Our starting design was an 87-residue minibinder directed at a bacterial EthD family reductase. The structures and outcomes that follow are a model's predictions, plausible but untested by experiment.

Target sequence: MTNDEGRTNSTFVIRPLSFVKTQMLKVISLLKRRDDMSREEFYNWAMEHGERGKNIPTLKQYRINVARLDEPEAAFDAISEMWFDDVAAFDAGFATEVGKAAREDAMAHCSQRVHVRVEENILK

Starting design: MLTREEARQMLKDIFENNRAQQEQLRGLGSPAWPEPSFKSAKQFDVYMQLAEFAEENGYDFDITKISDEEYYKIMEEFLDYLEEQQQ

Folding the sequences together gives this model.
């Protein structure tokens, strides 16, 4: 961390300025379908769910990754990625009517839902 | 229609499954968190009725945080309520 003192000094002002860019909040969700659903049924649900959930007001970017139907032994049936400005935005989004409905819809269709806040590192 | 014993077993299965997921993540020291989840539409329906009952009766009902003892207490109260509705 480098501080900028703002001093003007013709002789010895060394102020290395370094900013750590604040990353958006990214939440990964890992989902398994209910036991009484086929993978195809879950795939179709996930796409419809995403079409409703994209309207959460504070959600800035949203991707739903659904396990390929030709993968017989996928560890999860879907992995979603959600970006918010910060934790407050996340909480506010899920407090809205759209957000509450999305959370309840996911609860109704999943036998497992696990979330993790991640630090995204783009390496290529 | 479920019998009382079938409903009790289903509510126990729901609780144990969700608790097991929490224990798995705790054992890994993971910052990940689980949300309530259900293996069938029927489990979800019965759970939502229990949750509504708990809220109407003033309980702070959060299956991810509630103690075993309190869950089973609320569960039995709910089952008693359902039987009363049948009379």

The binder laid an extended segment along a target strand, with Trp33, Glu35 and Phe38 making backbone hydrogen bonds to the target's His115, Arg113 and Cys110. Its Phe38 and Phe44 rested against a target helix around Met107. At the flanks, the binder's Gln21 and Leu25 reached the target strand, while its Lys39 and Ala41 held the target loop at Asp35 and Asp36.

Each trial was compared with the parent sequence, the best design up to that point. Substitutions always refer to the binder.

## Trial 1

With Trp33Glu and Phe38Ala, predicted affinity fell steeply. Trp33 had covered the target's His115, Val116 and Arg117, and Phe38 its Met107. The model could not place the variant reliably, perhaps because two large hydrophobic surfaces were gone at once.

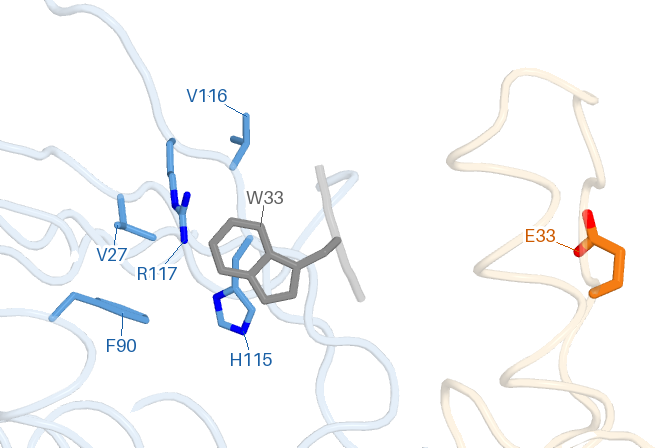
Trp33Glu overlaid on the parent's pose near target His115, Val116 and Arg117, with the old side chain gray, the new one orange and target residues blue. These views use one predicted model apiece and draw its polar contacts as dashes; the discussion ignores those that don't recur across predictions.

## Trial 2

Gln21Tyr, Phe38Leu and Phe44His together underperformed in silico. Tyr21 lay against the target's Gln112 and Val114 but gave up a hydrogen bond to its Ser111, and the binder's Leu25 lost contact. Leu38 and His44 still reached the target's Met107, though smaller or more polar side chains may have covered it less well.

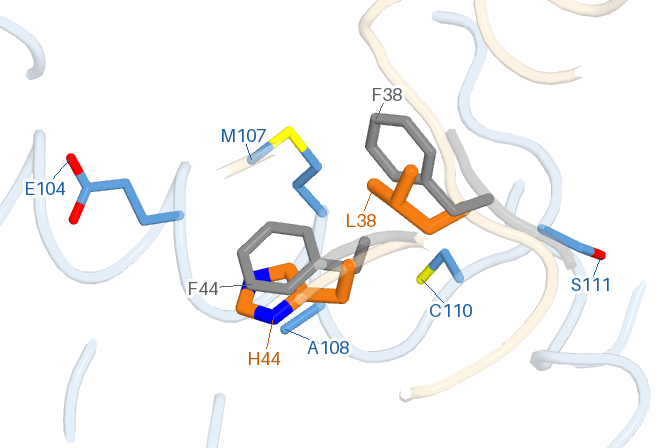
Phe38Leu and Phe44His beside target Met107, Ala108 and Cys110.

## Trial 3

Pro34Trp, Pro36Trp and Phe38Gln made a far poorer predicted binder, with no dependable placement. Pro34 had only grazed the target, while Pro36 had bonded to its Arg113 through the backbone. Crowding by two tryptophans, or a polar glutamine facing the target's Met107, could have been responsible.

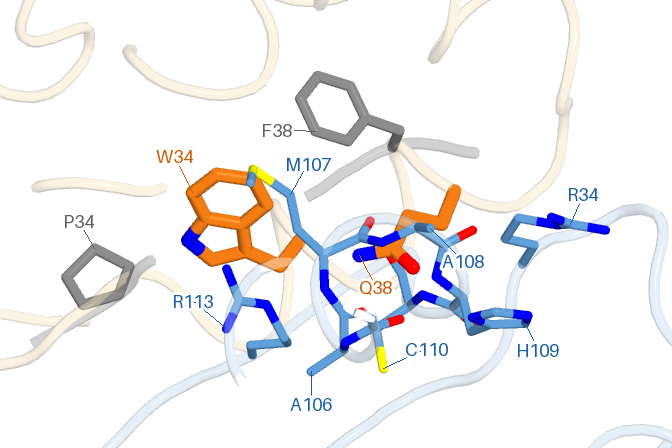
Phe38Gln and Pro34Trp overlaid on the parent's pose near target Met107, Cys110 and Arg113.

## Trial 4

The calculation favored Pro31Gly, Glu35Gly and Pro36Leu, and this variant became the parent sequence. Gly35 gave up salt bridges to the target's Arg103 and Arg113 but kept the backbone pairing with Arg113. Leu36 added a hydrophobic contact with the target's Met107, while position 31 remained peripheral. The new packing may have outweighed the lost charge pairs, although no substitution was tested alone.

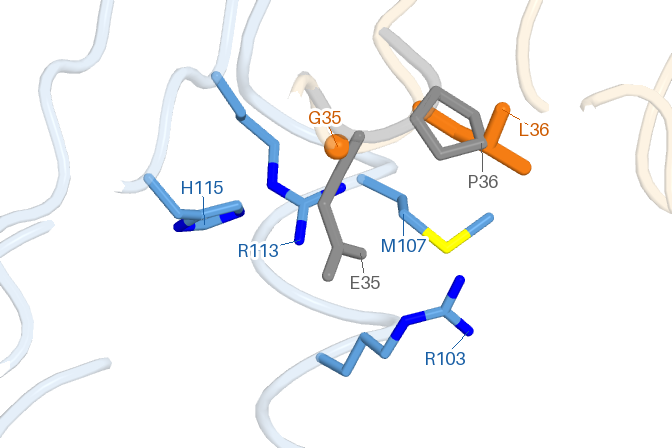
Glu35Gly and Pro36Leu with target Arg103, Met107 and Arg113.

## Trial 5

Leu36Pro with Phe38His was strongly disfavored by the calculation. Both original side chains had leaned on the target's Met107, and the variant's position became uncertain. Since the starting design had accommodated Pro36, suspicion fell on the more polar His38, or on the combination.

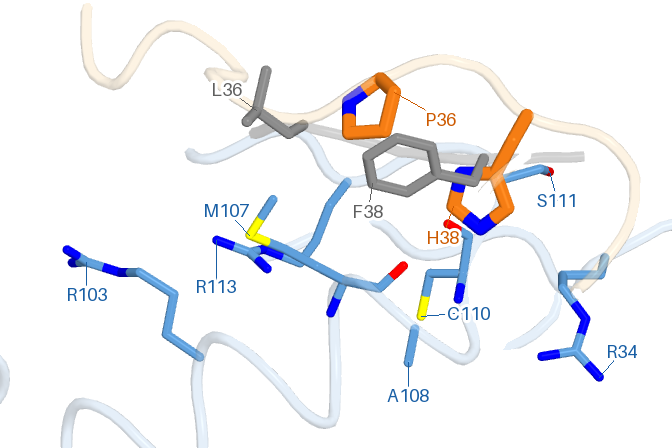
Phe38His and Leu36Pro near target Met107, Cys110 and Arg113.

## Trial 6

Predicted affinity dropped sharply with Ala32Pro and Phe38Tyr, and no trustworthy complex emerged. Ala32 had hardly met the target, but proline could have distorted the binder strand beside Trp33. Tyrosine also added a hydroxyl to the ring that had faced the target's Met107.

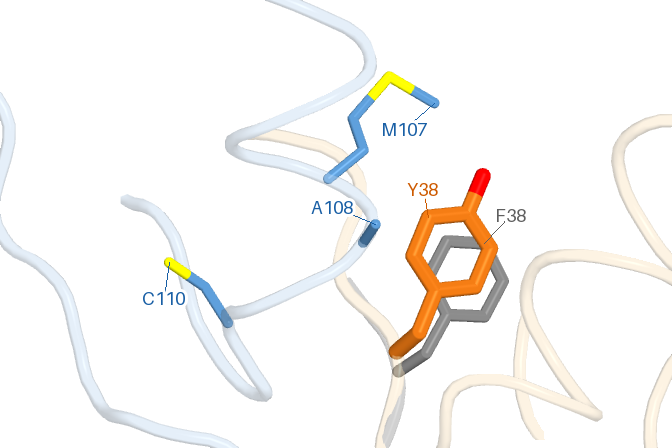
Phe38Tyr near target Met107, Ala108 and Cys110.

## Trial 7

Trp33Ser alone gave a poorer predicted binder. Serine preserved the backbone bond to the target's His115 but lost the packing over His115, Val116 and Arg117. Evidently the large side chain contributed something that backbone pairing could not supply.

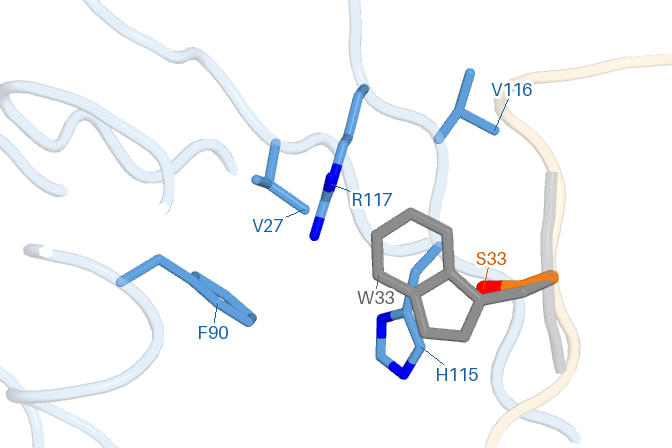
Trp33Ser with target His115, Val116 and Arg117.

## Trial 8

Pro34Ala outperformed the parent sequence in silico and replaced it. Neither side chain made much contact, but the binder's Gly31 gained a backbone bond to the target's Arg117, while its Trp33 slipped off the target's Val116. Removing proline's constraining ring probably let the two strands pair over a longer stretch.

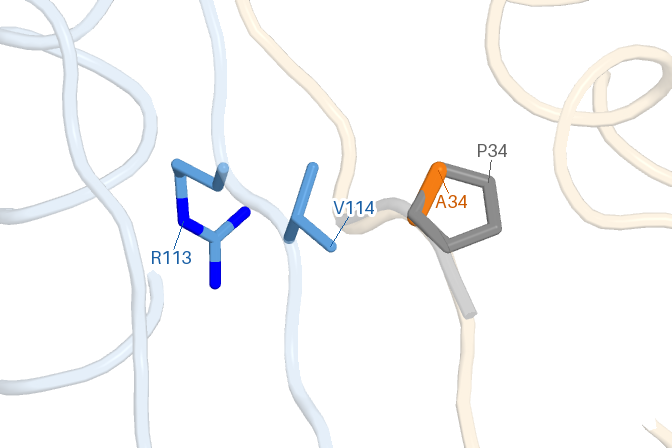
Pro34Ala beside target Arg113 and Val114.

## Trial 9

Gly31Leu, Ala32Glu and Phe44Ser underperformed by a wide margin, leaving the binding geometry unresolved. Phe44 had spanned the target's Glu104, Met107 and Ala108, a surface too broad for serine. The other substitutions might also have disturbed the new pairing with the target's Arg117.

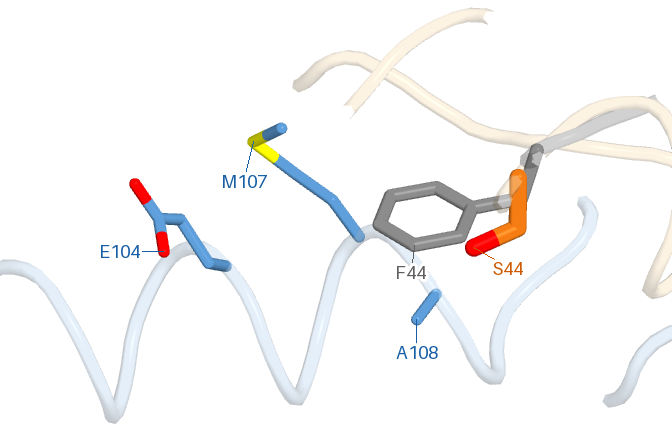
Phe44Ser near target Glu104, Met107 and Ala108.

## Trial 10

Predicted affinity fell with Ser37Thr, Ser40Thr and Ala41Lys. Thr37 kept its hydrogen bond to the target's Ser111 and touched more of that strand, while Thr40 and Lys41 settled against the target's Asp36 and Arg34, respectively. These added contacts did not explain the decline.

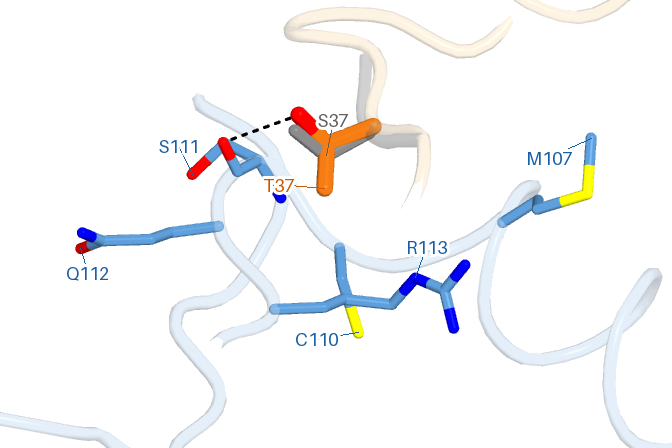
Ser37Thr with target Cys110, Ser111, Gln112 and Arg113.

## Trial 11

Leu25Ala with Ala41Lys was a better predicted binder and became the parent sequence. Ala25 let go of the target's Val114, while the binder's Gln21 and Trp33 gained contacts with the target's Gln112 and Val27, respectively. Lys41 kept the backbone bond to the target's Asp36 and lay along its Arg34, presumably through its hydrocarbon stem. Lysine had also appeared in trial 10, so its effect either depended on context or was secondary to the other substitutions.

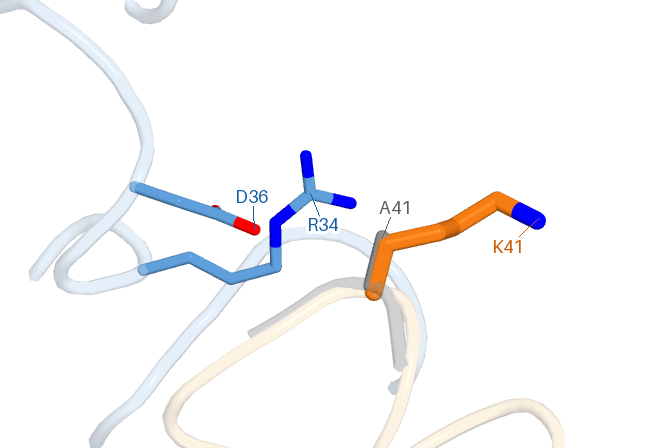
Ala41Lys beside target Arg34 and Asp36.

## Trial 12

Glu23Lys left predicted affinity essentially unchanged and was not kept. Neither residue made lasting contact with the target, which likely explained why reversing the charge mattered so little.

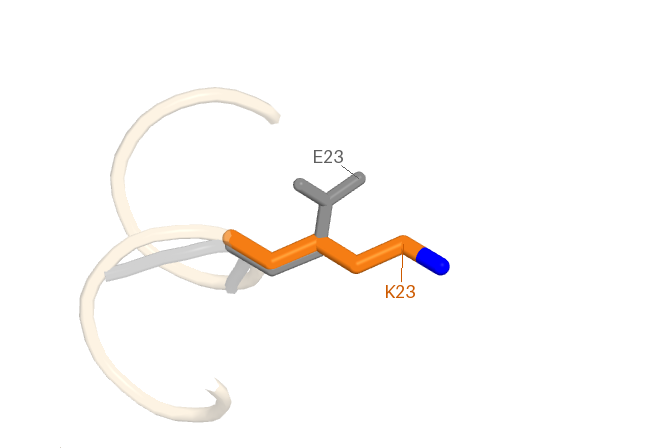
Glu23Lys, with no target residue close enough to be drawn.

## Trial 13

Trp33Tyr with Ser40Thr performed about as well as the parent sequence in silico and was not adopted. Tyrosine retained the backbone bond and packing at the target's His115, but not tryptophan's reach to Val27, Phe90 and Arg117. Position 40 stayed marginal. Set against Trp33Ser, this suggested that an aromatic ring over the target's His115 did much of the work.

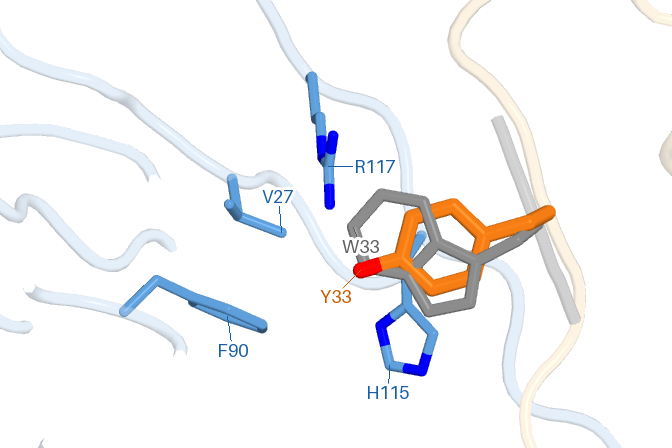
Trp33Tyr with target Val27, Phe90, His115 and Arg117.

## Trial 14

The calculation disfavored Gly31His with Phe38Tyr. Both positions kept their backbone bonds, and Tyr38 still met the target's Met107, but the binder's Met48 lost a contact with the target's Glu104. The extra hydroxyl may have fitted poorly, though His31 could also have contributed.

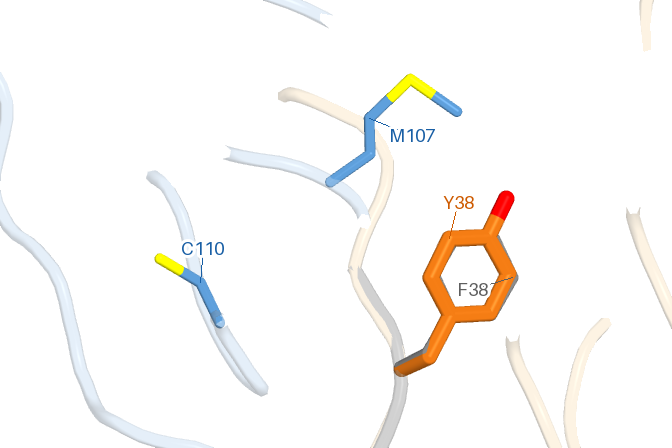
Phe38Tyr beside target Met107 and Cys110.

## Trial 15

Gln24Phe made no appreciable difference to predicted affinity, so the parent sequence stood. The ring reached the target's Val114, which glutamine had not, but the binder's Gln21 switched its hydrogen bond from the target's Ser111 to Gln112. Gains and losses around this edge apparently balanced.

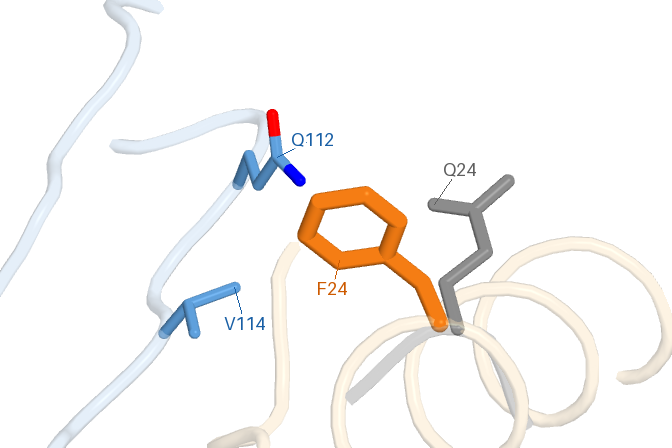
Gln24Phe near target Gln112 and Val114.

## Trial 16

Ala34Gly and Lys39Glu produced a poorer predicted binder. Glu39 maintained the backbone bond to the target's Asp35, but put a negative charge beside that aspartate, where lysine had been complementary. Repulsion was a likely cause, and Gly34, still scarcely in contact, may have loosened the binder strand.

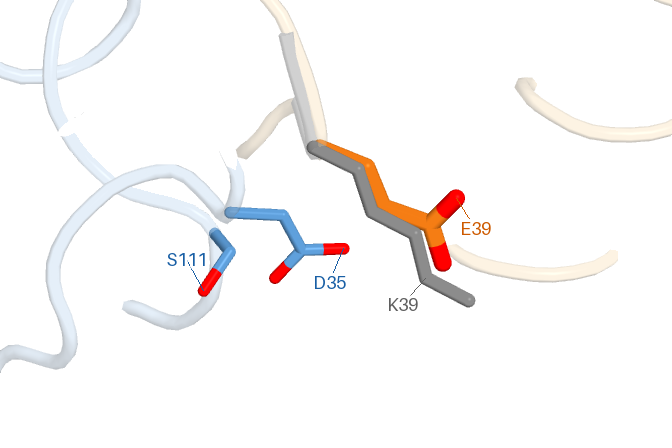
Lys39Glu with target Asp35 and Ser111.

## Trial 17

Phe44Val underperformed in silico. Valine reached only the target's Ala108, losing Glu104 and Met107, and the binder's Met48 shifted from Glu104 to Met107. Hydrophobicity alone seemed insufficient here without the ring's breadth.

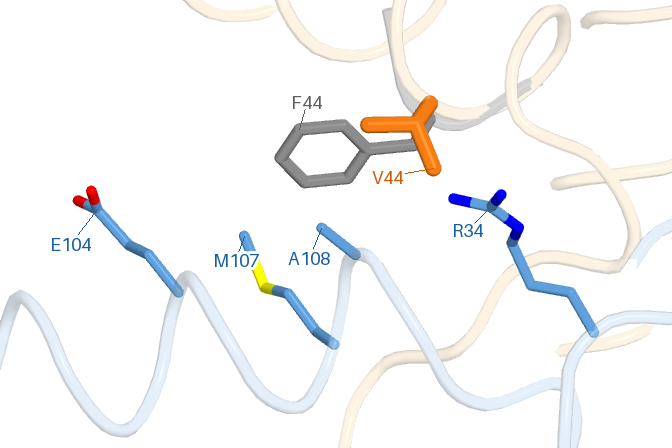
Phe44Val facing target Glu104, Met107 and Ala108.

## Trial 18

With Leu36Val, predicted affinity held level, and leucine was retained. Valine preserved both the packing on the target's Met107 and the backbone bond to its Arg113, suggesting that either aliphatic side chain sufficed.

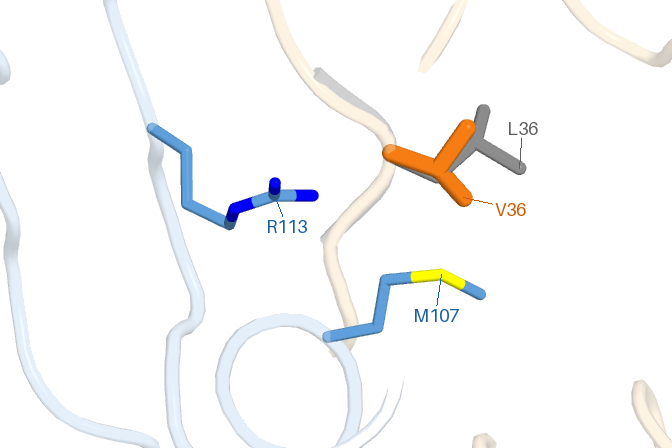
Leu36Val beside target Met107 and Arg113.

## Trial 19

The calculation was indifferent to Gln24Leu, which was not carried forward. Like glutamine, leucine only brushed the target's Gln112, so its greater hydrophobicity apparently found little use.

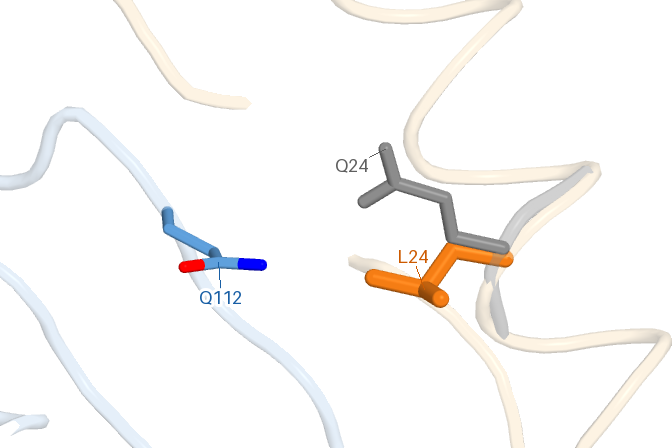
Gln24Leu near target Gln112.

## The resulting design

The best design came from trial 11 and carried Leu25Ala, Pro31Gly, Pro34Ala, Glu35Gly, Pro36Leu and Ala41Lys. It was a far better predicted binder than the starting design, with a confidently modelled interface.

Final design: MLTREEARQMLKDIFENNRAQQEQARGLGSGAWAGLSFKSKKQFDVYMQLAEFAEENGYDFDITKISDEEYYKIMEEFLDYLEEQQQ

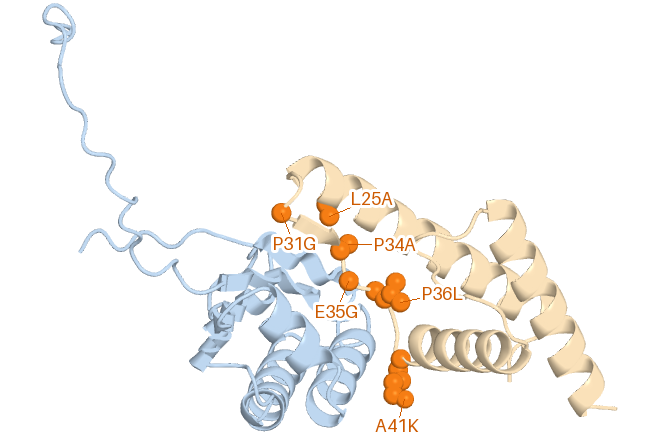
The final complex, with the target pale blue, the binder pale orange and side chains that differ from the start as orange spheres.

Overall, the predictions favored a binder whose backbone paired with the target from Cys110 to Arg117, through binder positions 31, 33, 35 and 38. Alanine suited position 34 better than proline, and the salt bridges from position 35 were dispensable in the combination tested. Position 33 called for an aromatic ring over the target's His115, either tryptophan or, apparently, tyrosine.

Around the target's Met107, the calculation favored leucine or valine at binder position 36 and phenylalanine at 38 and 44. Every variant that replaced Phe38 fared worse, although each carried other substitutions too. The preferred design also kept Gln21 and Ser37 hydrogen-bonded to the target's Ser111, with Lys39 and Lys41 against its Arg34 to Asp36 loop, while binder positions 23 and 24 tolerated the changes tried.

The predictions argued against small or strongly polar replacements for the aromatic residues at 33, 38 and 44 and, less certainly, against proline at 32 or a negative charge at 39, facing the target's Asp35.